Editing an antibody Fv against a Yae1 domain protein

The target was the essential protein Yae1 N-terminal domain-containing protein from Dialister sp.

Target sequence, possibly a single domain: MELQKYKTEGMQEGIEIGMKQGMEKGMEKGMEKGMEKGMEKKGRTVIMNLLKLNMPIDNIAAATESPIPYVKEIAREAGYSV

Starting Fv, numbered sequentially along each chain: VH: QVQLQESGPGLVKPSETLSLTCTVSGGSIGSIYYFWGWIRQPPGKGLEWIGSILHKRATYYNPSLKSRVTISVDTSKNQFSLKMNSMTAADTAVYYCARANVNLGSSSSDDHSYPFDYWGQGTLVTVSS VL: QSALTQPPSVSGAPGQRVAISCTGSSANIGAGNNVHWYQQLPRTAPKLLIYGNNKRPSGVPDRFSGSQSGTSASLVITGLQPEDEADYFCQSYDRILEGDVFGTGTKVTVL

Modelled complex:
Amino acid sequence: MELQKYKTEGMQEGIEIGMKQGMEKGMEKGMEKGMEKGMEKKGRTVIMNLLKLNMPIDNIAAATESPIPYVKEIAREAGYSV
Amino acid sequence: QVQLQESGPGLVKPSETLSLTCTVSGGSIGSIYYFWGWIRQPPGKGLEWIGSILHKRATYYNPSLKSRVTISVDTSKNQFSLKMNSMTAADTAVYYCARANVNLGSSSSDDHSYPFDYWGQGTLVTVSS
Amino acid sequence: QSALTQPPSVSGAPGQRVAISCTGSSANIGAGNNVHWYQQLPRTAPKLLIYGNNKRPSGVPDRFSGSQSGTSASLVITGLQPEDEADYFCQSYDRILEGDVFGTGTKVTVL
């Protein structure tokens, strides 16, 4: 009886630790995804602002460290001729 | 190492829709540095570019096929797909998926040509008569 | 009718030099679009052989070289080997066709 009680308490503690670690890992992954989407949105905004300043595509790509086809995609979506 | 693998039916009836999937391993399909393309080759003939997709949503199609082709991405499965409507005997070919690498392109925005550095092994699609 | 024309075939003995032309126009190569080359061994997928007109990927022997001038490009194979027997395709972009274009293809035969 007493040994089985200690085993049950050890198992329950292991379950609680595992759930806490799983929740922390899930939150870390969620924050990482949110940061990626936020950085992508800011990157697009900077590219669009540089387009409004009539910066050439090549210079925008170099200044934002972005691939030329990605800058062209954003320019096309914003109504620029590329 | 990046690997591409085509999957789908090898036989399609005339007038029906071809549906192919390319599974990508060893790299993310959502990268802004890669186009993901479909190229076909009729038996004994040359290569024809069908279309490509950049960054999960920007699609580019061969104008001669554009009216019946759709390329799409499933990022959760790391896959991209080809649908081609109204198949005919002239569409019998080996279908390849391939990756075009922007990092192997020039620094000039006038250069729209990017090399396909990885190819799937190809899948033969026969349109029955 | 392809925008990039190649000879249908070329041949040479082992150790010889062969050249493959890729003839384009002001709409493609002449508009500043680089040329890439692919080797396709029998019953296999194409493999990138030359990119950016003249650059070799890792693992491609230096007996393969590329060049571009005006509206045309050329692939040269020196020291021809039996394993070089394959189909070769050039590739660029055509702004009138609004897309990637492949050359008509060249079969290299080793005698």
């Amino acid at each position: 009886m007493e040994l089985q009680k200690y085993k049950t308490e050890g198992m329950q503690e292991g379950i609680e630790i595992g759930m806490k670690q799983g929740m922390e890992k899930g939150m870390e992954k969620g924050m990482e995804k949110g940061m990626e989407k936020g950085m992508e949105k800011k990157g697009r905004t900077v590219i669009m602002n540089l387009l409004k300043l009539n910066m050439p595509i090549d210079n925008i790509a170099a200044a934002t460290e972005s691939p030329i086809p990605y800058v062209k995609e954003i320019a096309r979506e914003a109504g620029y001729s590329v | 190492q990046v690997q591409l693998q085509e999957s789908g039916p090898g036989l399609v009836k005339p007038s029906e829709t071809l549906s192919l999937t390319c599974t990508v391993s060893g790299g993310s399909i959502g990268s802004i540095y890669y186009f993901w393309g479909w190229i076909r080759q009729p038996p004994g003939k040359g290569l024809e570019w069908i279309g490509s997709i950049l960054h999960k949503r920007a699609t580019y199609y061969n104008p001669s096929l554009k009216s019946r082709v759709t390329i799409s991405v499933d990022t959760s499965k790391n896959q991209f797909s080809l649908k081609m409507n109204s198949m005919t005997a002239a569409d019998t070919a080996v279908y390849y998926c391939a990756r075009a690498n922007v990092n192997l392109g020039s620094s000039s925005s006038d250069d729209h040509s990017y090399p396909f550095d990885y190819w799937g092994q190809g899948t033969l699609v026969t349109v029955s008569s | 009718q392809s925008a990039l024309t190649q000879p249908p075939s070329v041949s040479g003995a082992p150790g010889q030099r062969v050249a493959i032309s890729c003839t384009g126009s002001s709409a493609n190569i002449g508009a500043g679009n680089n040329v890439h080359w692919y080797q396709q061994l029998p019953r296999t997928a194409p493999k990138l052989l030359i990119y950016g007109n003249n650059k070799r990927p890792s693992g491609v022997p230096d007996r393969f070289s590329g060049s571009q001038s005006g509206t045309s490009a050329s692939l040269v194979i020196t020291g021809l080997q039996p394993e070089d027997e394959a189909d070769y395709f050039c590739q660029s972009y055509d702004r009138i066709l609004e897309g990637d274009v492949f050359g008509t293809g060249t079969k290299v035969t080793v005698l």

Every structure and effect on binding described here was a computational judgement from a predicted interface, not a measurement.

In the first round, heavy F35T, S107A and S109L were predicted to be harmful. Heavy Phe35 had rested on target Pro69, while heavy Ser109 had touched target Ile57 and hydrogen-bonded to Asp58 and Lys72. The variant could not be placed reliably, but losing an aromatic face or a polar side chain may have been responsible.

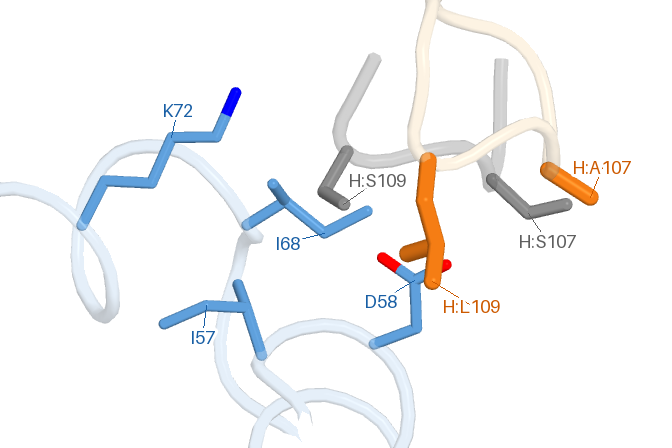
Heavy S109L and S107A laid onto the earlier pose near target Ile57, Asp58, Ile68 and Lys72, with old side chains gray, new ones orange and target residues blue. Here and below, any dashes link polar atoms that lie close in one sampled model; the text counts only contacts that most of the models share.

Heavy R57Q, S107V and S109G, again made on the starting design, were expected to reduce affinity. No dependable pose emerged. Glutamine could not reproduce the salt bridge from heavy Arg57 to target Glu77, and glycine left heavy position 109 without a side chain to set against target Ile57.

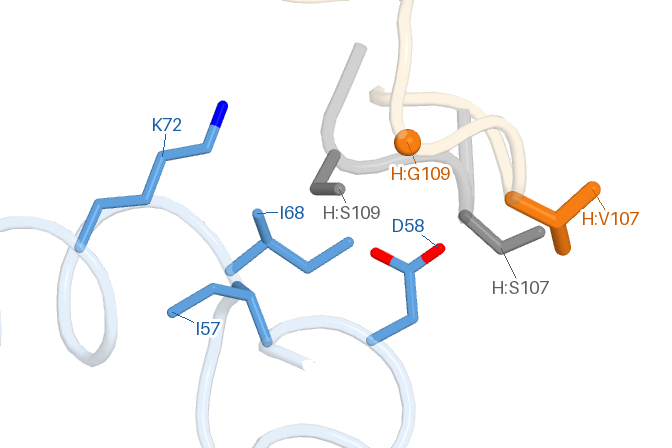
Heavy S109G and S107V on the earlier pose, beside target Ile57, Asp58, Ile68 and Lys72.

The third round combined heavy L54V, S107G and S109E and was predicted to diminish binding. Its geometry was uncertain, but valine shortened a side chain that had reached target Pro69, and glutamate may have been repelled by target Asp58. The starting design stayed in place.

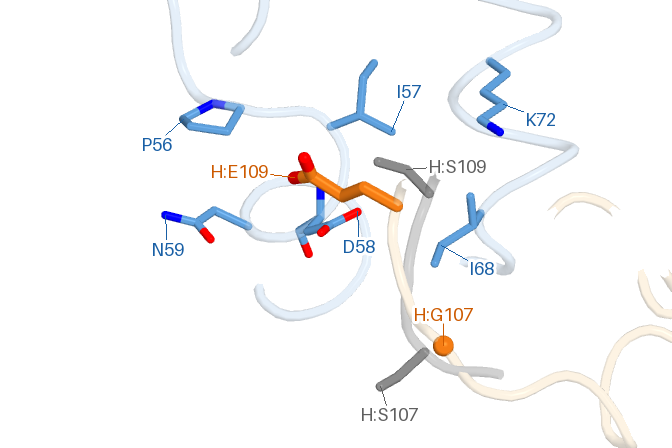
Heavy S109E and S107G on the earlier pose, near target Ile57, Asp58, Asn59 and Lys72.

Pairing heavy S107G with S108H was predicted to be helpful. Both serines had only grazed target Asp58 and Ile68; the histidine did likewise, and the glycine brushed Ile68 alone. Elsewhere, heavy His55 gained a hydrogen bond to target Glu73, so the benefit may have been indirect, through the seating of the loops. This became the best design so far.

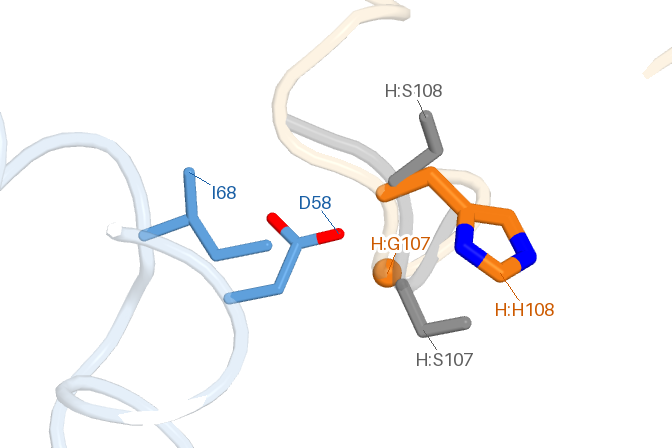
Heavy S108H and S107G beside target Asp58 and Ile68.

In round five, heavy H108S and S113N with light G99P were expected to reduce affinity sharply. Of the replaced residues, only heavy His108 had kept even a faint contact with the target, and the variant had no trustworthy pose. The contacts did not explain the loss, although proline could have distorted the light chain's third loop.

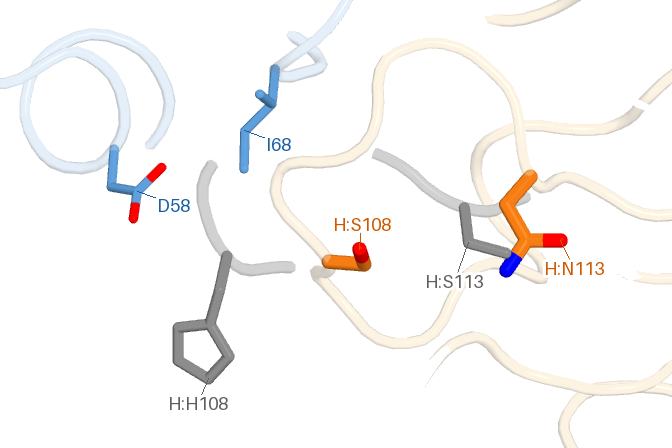
Heavy H108S and S113N, with target Asp58 and Ile68.

Heavy Y33S and Y114G came next and were predicted to be very harmful. The tyrosines had lain against target Pro67 and Pro69, respectively. Aromatic faces pair well with proline rings, and their removal plausibly explained why no convincing complex was found.

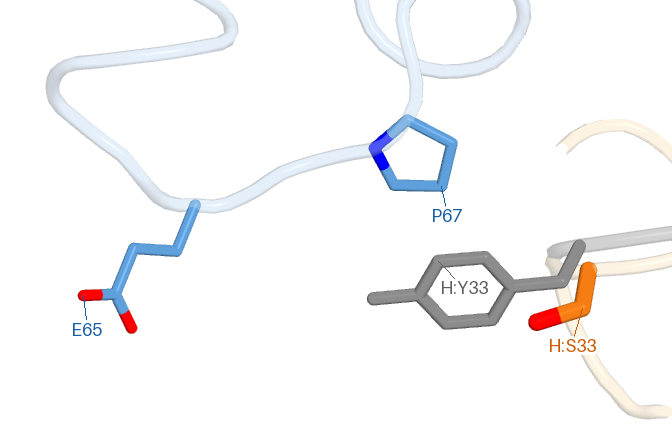
Heavy Y33S on the earlier pose, near target Glu65 and Pro67.

Tried alone, heavy Y33D was predicted to diminish binding greatly. The pose was unresolved, but here the loss belonged to one position. Aspartate offered no ring to cover target Pro67, and its charge may have been unwelcome near target Glu65.

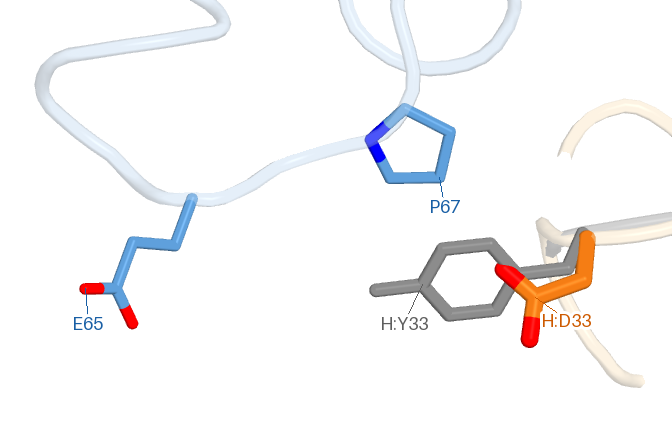
Heavy Y33D on the earlier pose, near target Glu65 and Pro67.

For heavy F35V with Y114F, the expectation was a steep reduction in affinity. Both original rings had leaned on target Pro69, and the new contacts could not be assigned with confidence. Valine removed a ring whereas phenylalanine removed only a hydroxyl, but the round did not separate their effects.

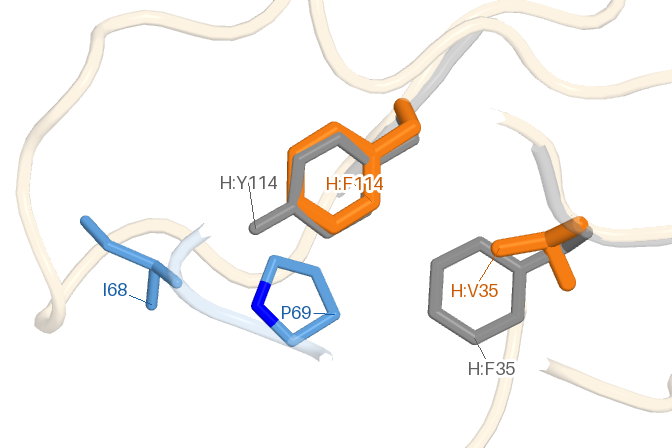
Heavy Y114F and F35V on the earlier pose, beside target Ile68 and Pro69.

Round nine introduced heavy G30T and D110R with light D100N, which were expected to enhance affinity. None of these positions touched the target consistently before or after, so direct contacts gave no explanation. The edits made the Fv more positive, which perhaps suited the acidic residues around the site. All three were carried forward.

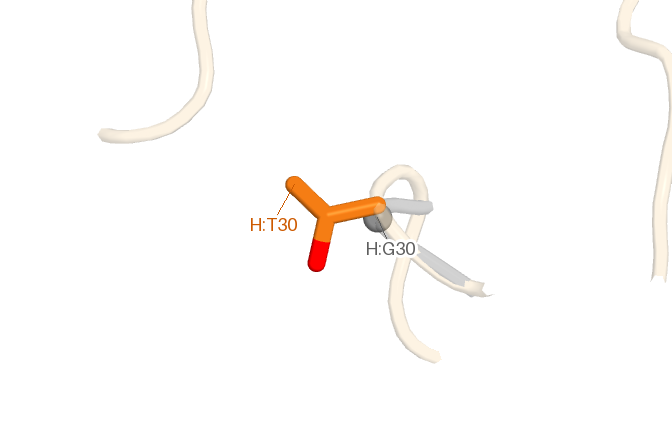
Heavy G30T, with no target residue close enough to be drawn.

Heavy A58G and G107S, together with light R95I, were predicted to be strongly harmful and were discarded. Heavy Ala58 had sat against target Glu73, heavy Gly107 had skimmed target Ile68, and light Arg95 had made no lasting contact. Without a reliable pose, the lost alanine methyl group and altered loop flexibility remained only possible causes.

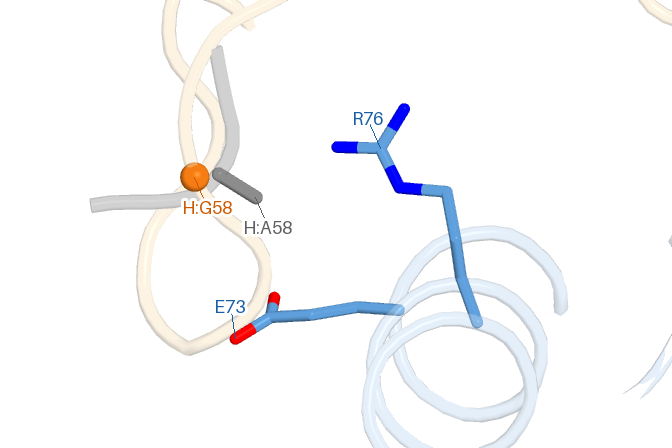
Heavy A58G on the earlier pose, near target Glu73 and Arg76.

The single edit heavy L54F was predicted to boost binding. Leucine had reached only target Pro69, whereas phenylalanine also covered Tyr70 and Glu73, suggesting that its broad, flat ring better matched this stretch of helix. Heavy His55 also gained packing against target Glu73, as did heavy Ser109 against target Ile68, although a backbone hydrogen bond between heavy Thr59 and target Arg76 disappeared. The edit joined the best design so far.

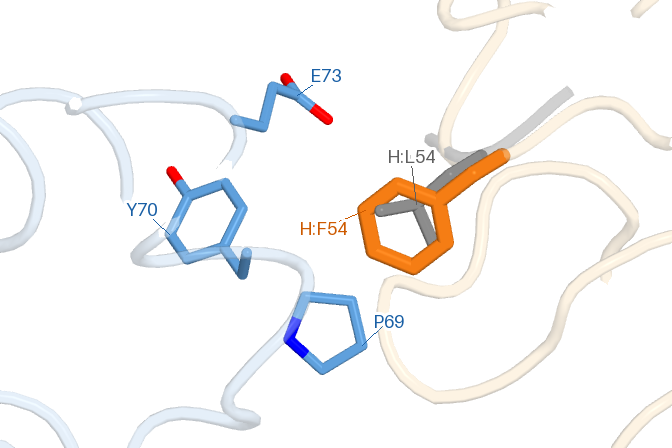
Heavy L54F with target Pro69, Tyr70 and Glu73.

In round twelve, heavy H55N, S109V and Y114F were expected to reduce affinity substantially. Heavy Asn55 kept the histidine's hold on target Glu73 but no longer touched Tyr70. Heavy Val109 retained the contacts with target Ile57, Ile68 and Lys72, yet lay against Asp58 without hydrogen-bonding to it. Heavy Phe114 still covered target Pro69. The lost interactions may have mattered, but a role for the missing tyrosine hydroxyl could not be excluded.

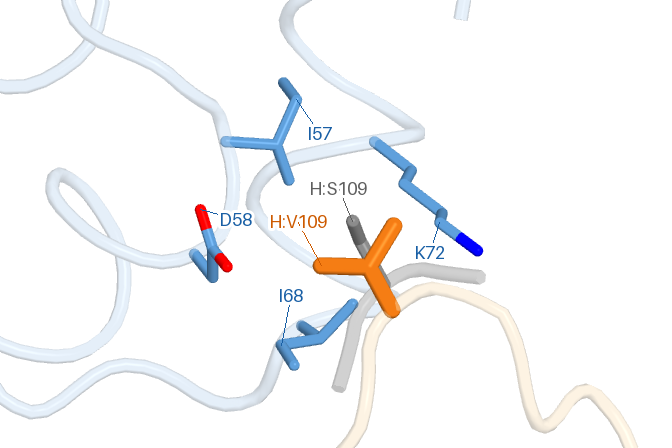
Heavy S109V among target Ile57, Asp58, Ile68 and Lys72.

Combining heavy F54I with Y114R was predicted to diminish binding severely. Both edits removed rings from target Pro69, and heavy Phe54 had also spanned target Tyr70 and Glu73. The variant's placement was doubtful; a branched aliphatic group and a flexible cation were presumably poor substitutes for flat surfaces.

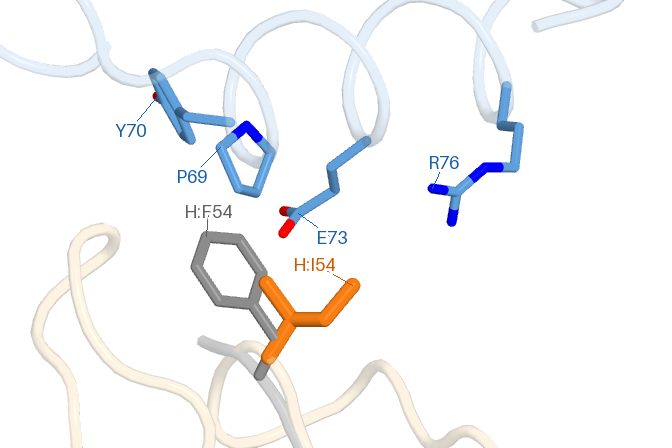
Heavy F54I on the earlier pose, near target Pro69, Tyr70, Glu73 and Arg76.

Heavy K56G, S109N and H112Q were predicted to be helpful as a set. Like the serine, heavy Asn109 touched target Ile57 and Ile68 and made a backbone hydrogen bond with Asp58. Its side chain, however, bonded to target Lys72 instead of Asp58, and also lay against that lysine. Heavy position 56 still lacked a stable contact, and heavy position 112 still only brushed target Lys72. Elsewhere, heavy Arg57 settled against target Glu73, while heavy Tyr60 lost its packing with target Arg76. No edit could be credited alone, and all three were retained.

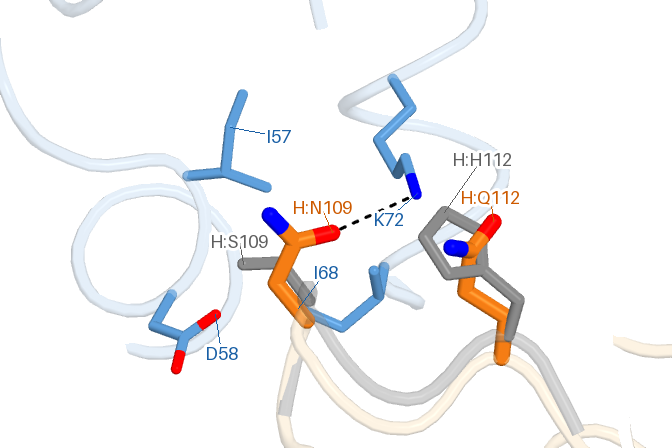
Heavy S109N and H112Q with target Ile57, Asp58, Ile68 and Lys72.

With heavy F54Y, V102Y and Y114N, affinity was expected to be much reduced. The Fv took a different pose, in which heavy Tyr54 kept target Pro69 and Tyr70 but exchanged Glu73 for Pro67. Heavy position 102 left target Pro69 for Glu65, Ser66 and Pro67, hydrogen-bonding to the Ser66 backbone, and heavy position 114 lost its hold on the target. The new contacts apparently did not compensate for dispersing the cluster around target Pro69.

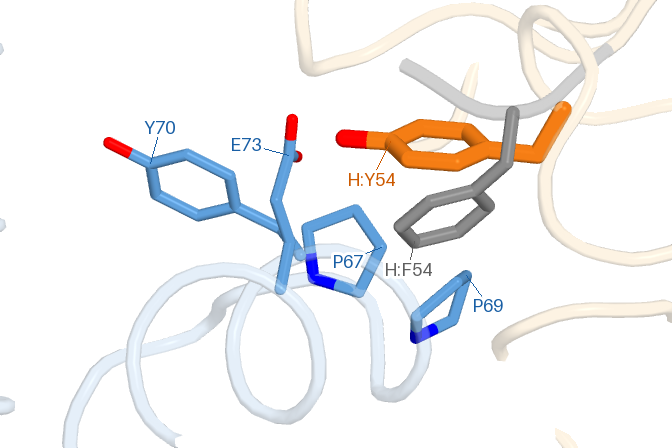
Heavy F54Y with target Pro67, Pro69, Tyr70 and Glu73.

On its own, heavy Y60S was predicted to be highly harmful. Tyrosine had hydrogen-bonded to target Arg76, whereas serine made no persistent contact and the pose changed. Serine was probably too short to maintain a link that helped orient the Fv.

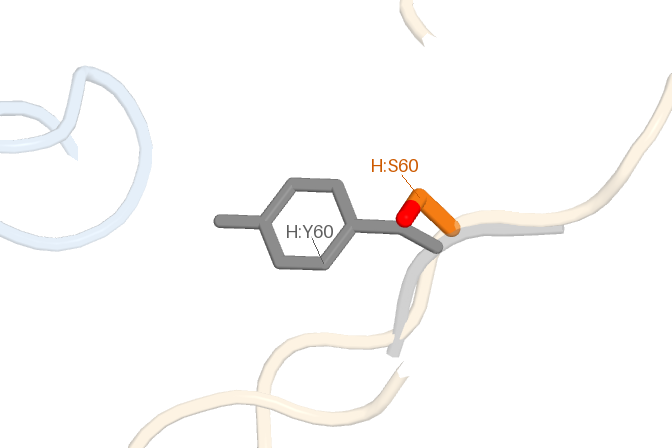
Heavy Y60S, with the earlier binder laid onto the new pose and no target residue close enough to be drawn.

The best design overall came from round fourteen and was expected to have much higher affinity than the start, with a confidently predicted interface. It carried heavy G30T, L54F, K56G, S107G, S108H, S109N, D110R and H112Q, plus light D100N.

Its sequence was: VH: QVQLQESGPGLVKPSETLSLTCTVSGGSITSIYYFWGWIRQPPGKGLEWIGSIFHGRATYYNPSLKSRVTISVDTSKNQFSLKMNSMTAADTAVYYCARANVNLGSGHNRDQSYPFDYWGQGTLVTVSS VL: QSALTQPPSVSGAPGQRVAISCTGSSANIGAGNNVHWYQQLPRTAPKLLIYGNNKRPSGVPDRFSGSQSGTSASLVITGLQPEDEADYFCQSYDRILEGNVFGTGTKVTVL

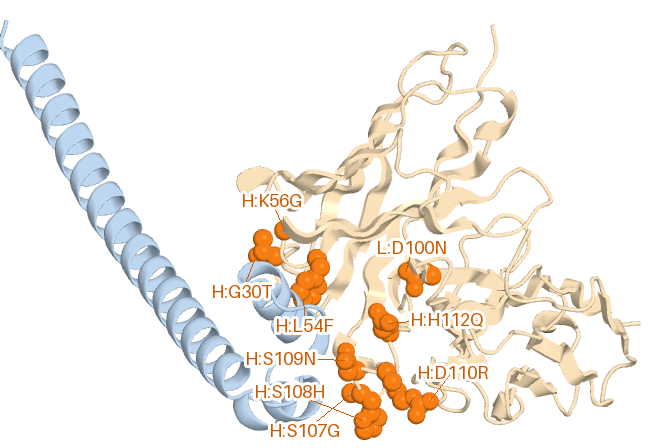
The whole final complex, with the target pale blue, the binder pale orange and side chains that differ from the start as orange spheres.

The predictions favored aromatic cover for the target's prolines. Heavy Tyr33, assisted by Ile32, covered target Pro67, while heavy Phe35, Phe54 and Tyr114, with the smaller Val102, gathered around target Pro69. Polar side chains of suitable reach bordered this core: heavy His55 for target Glu73, heavy Tyr60 for target Arg76, and heavy Asn109 for target Asp58 and Lys72. Single edits gave the clearest support to tyrosine at heavy positions 33 and 60 and phenylalanine at heavy 54, and heavy Gly107 and His108 were favored as a pair.

The predictions argued against trading the interface rings for small or charged groups. More tentatively, because these edits came in combinations, they disfavored leucine, valine, glycine or glutamate at heavy 109, a bulky ring at heavy 102, and even the conservative replacement of heavy Tyr114 with phenylalanine.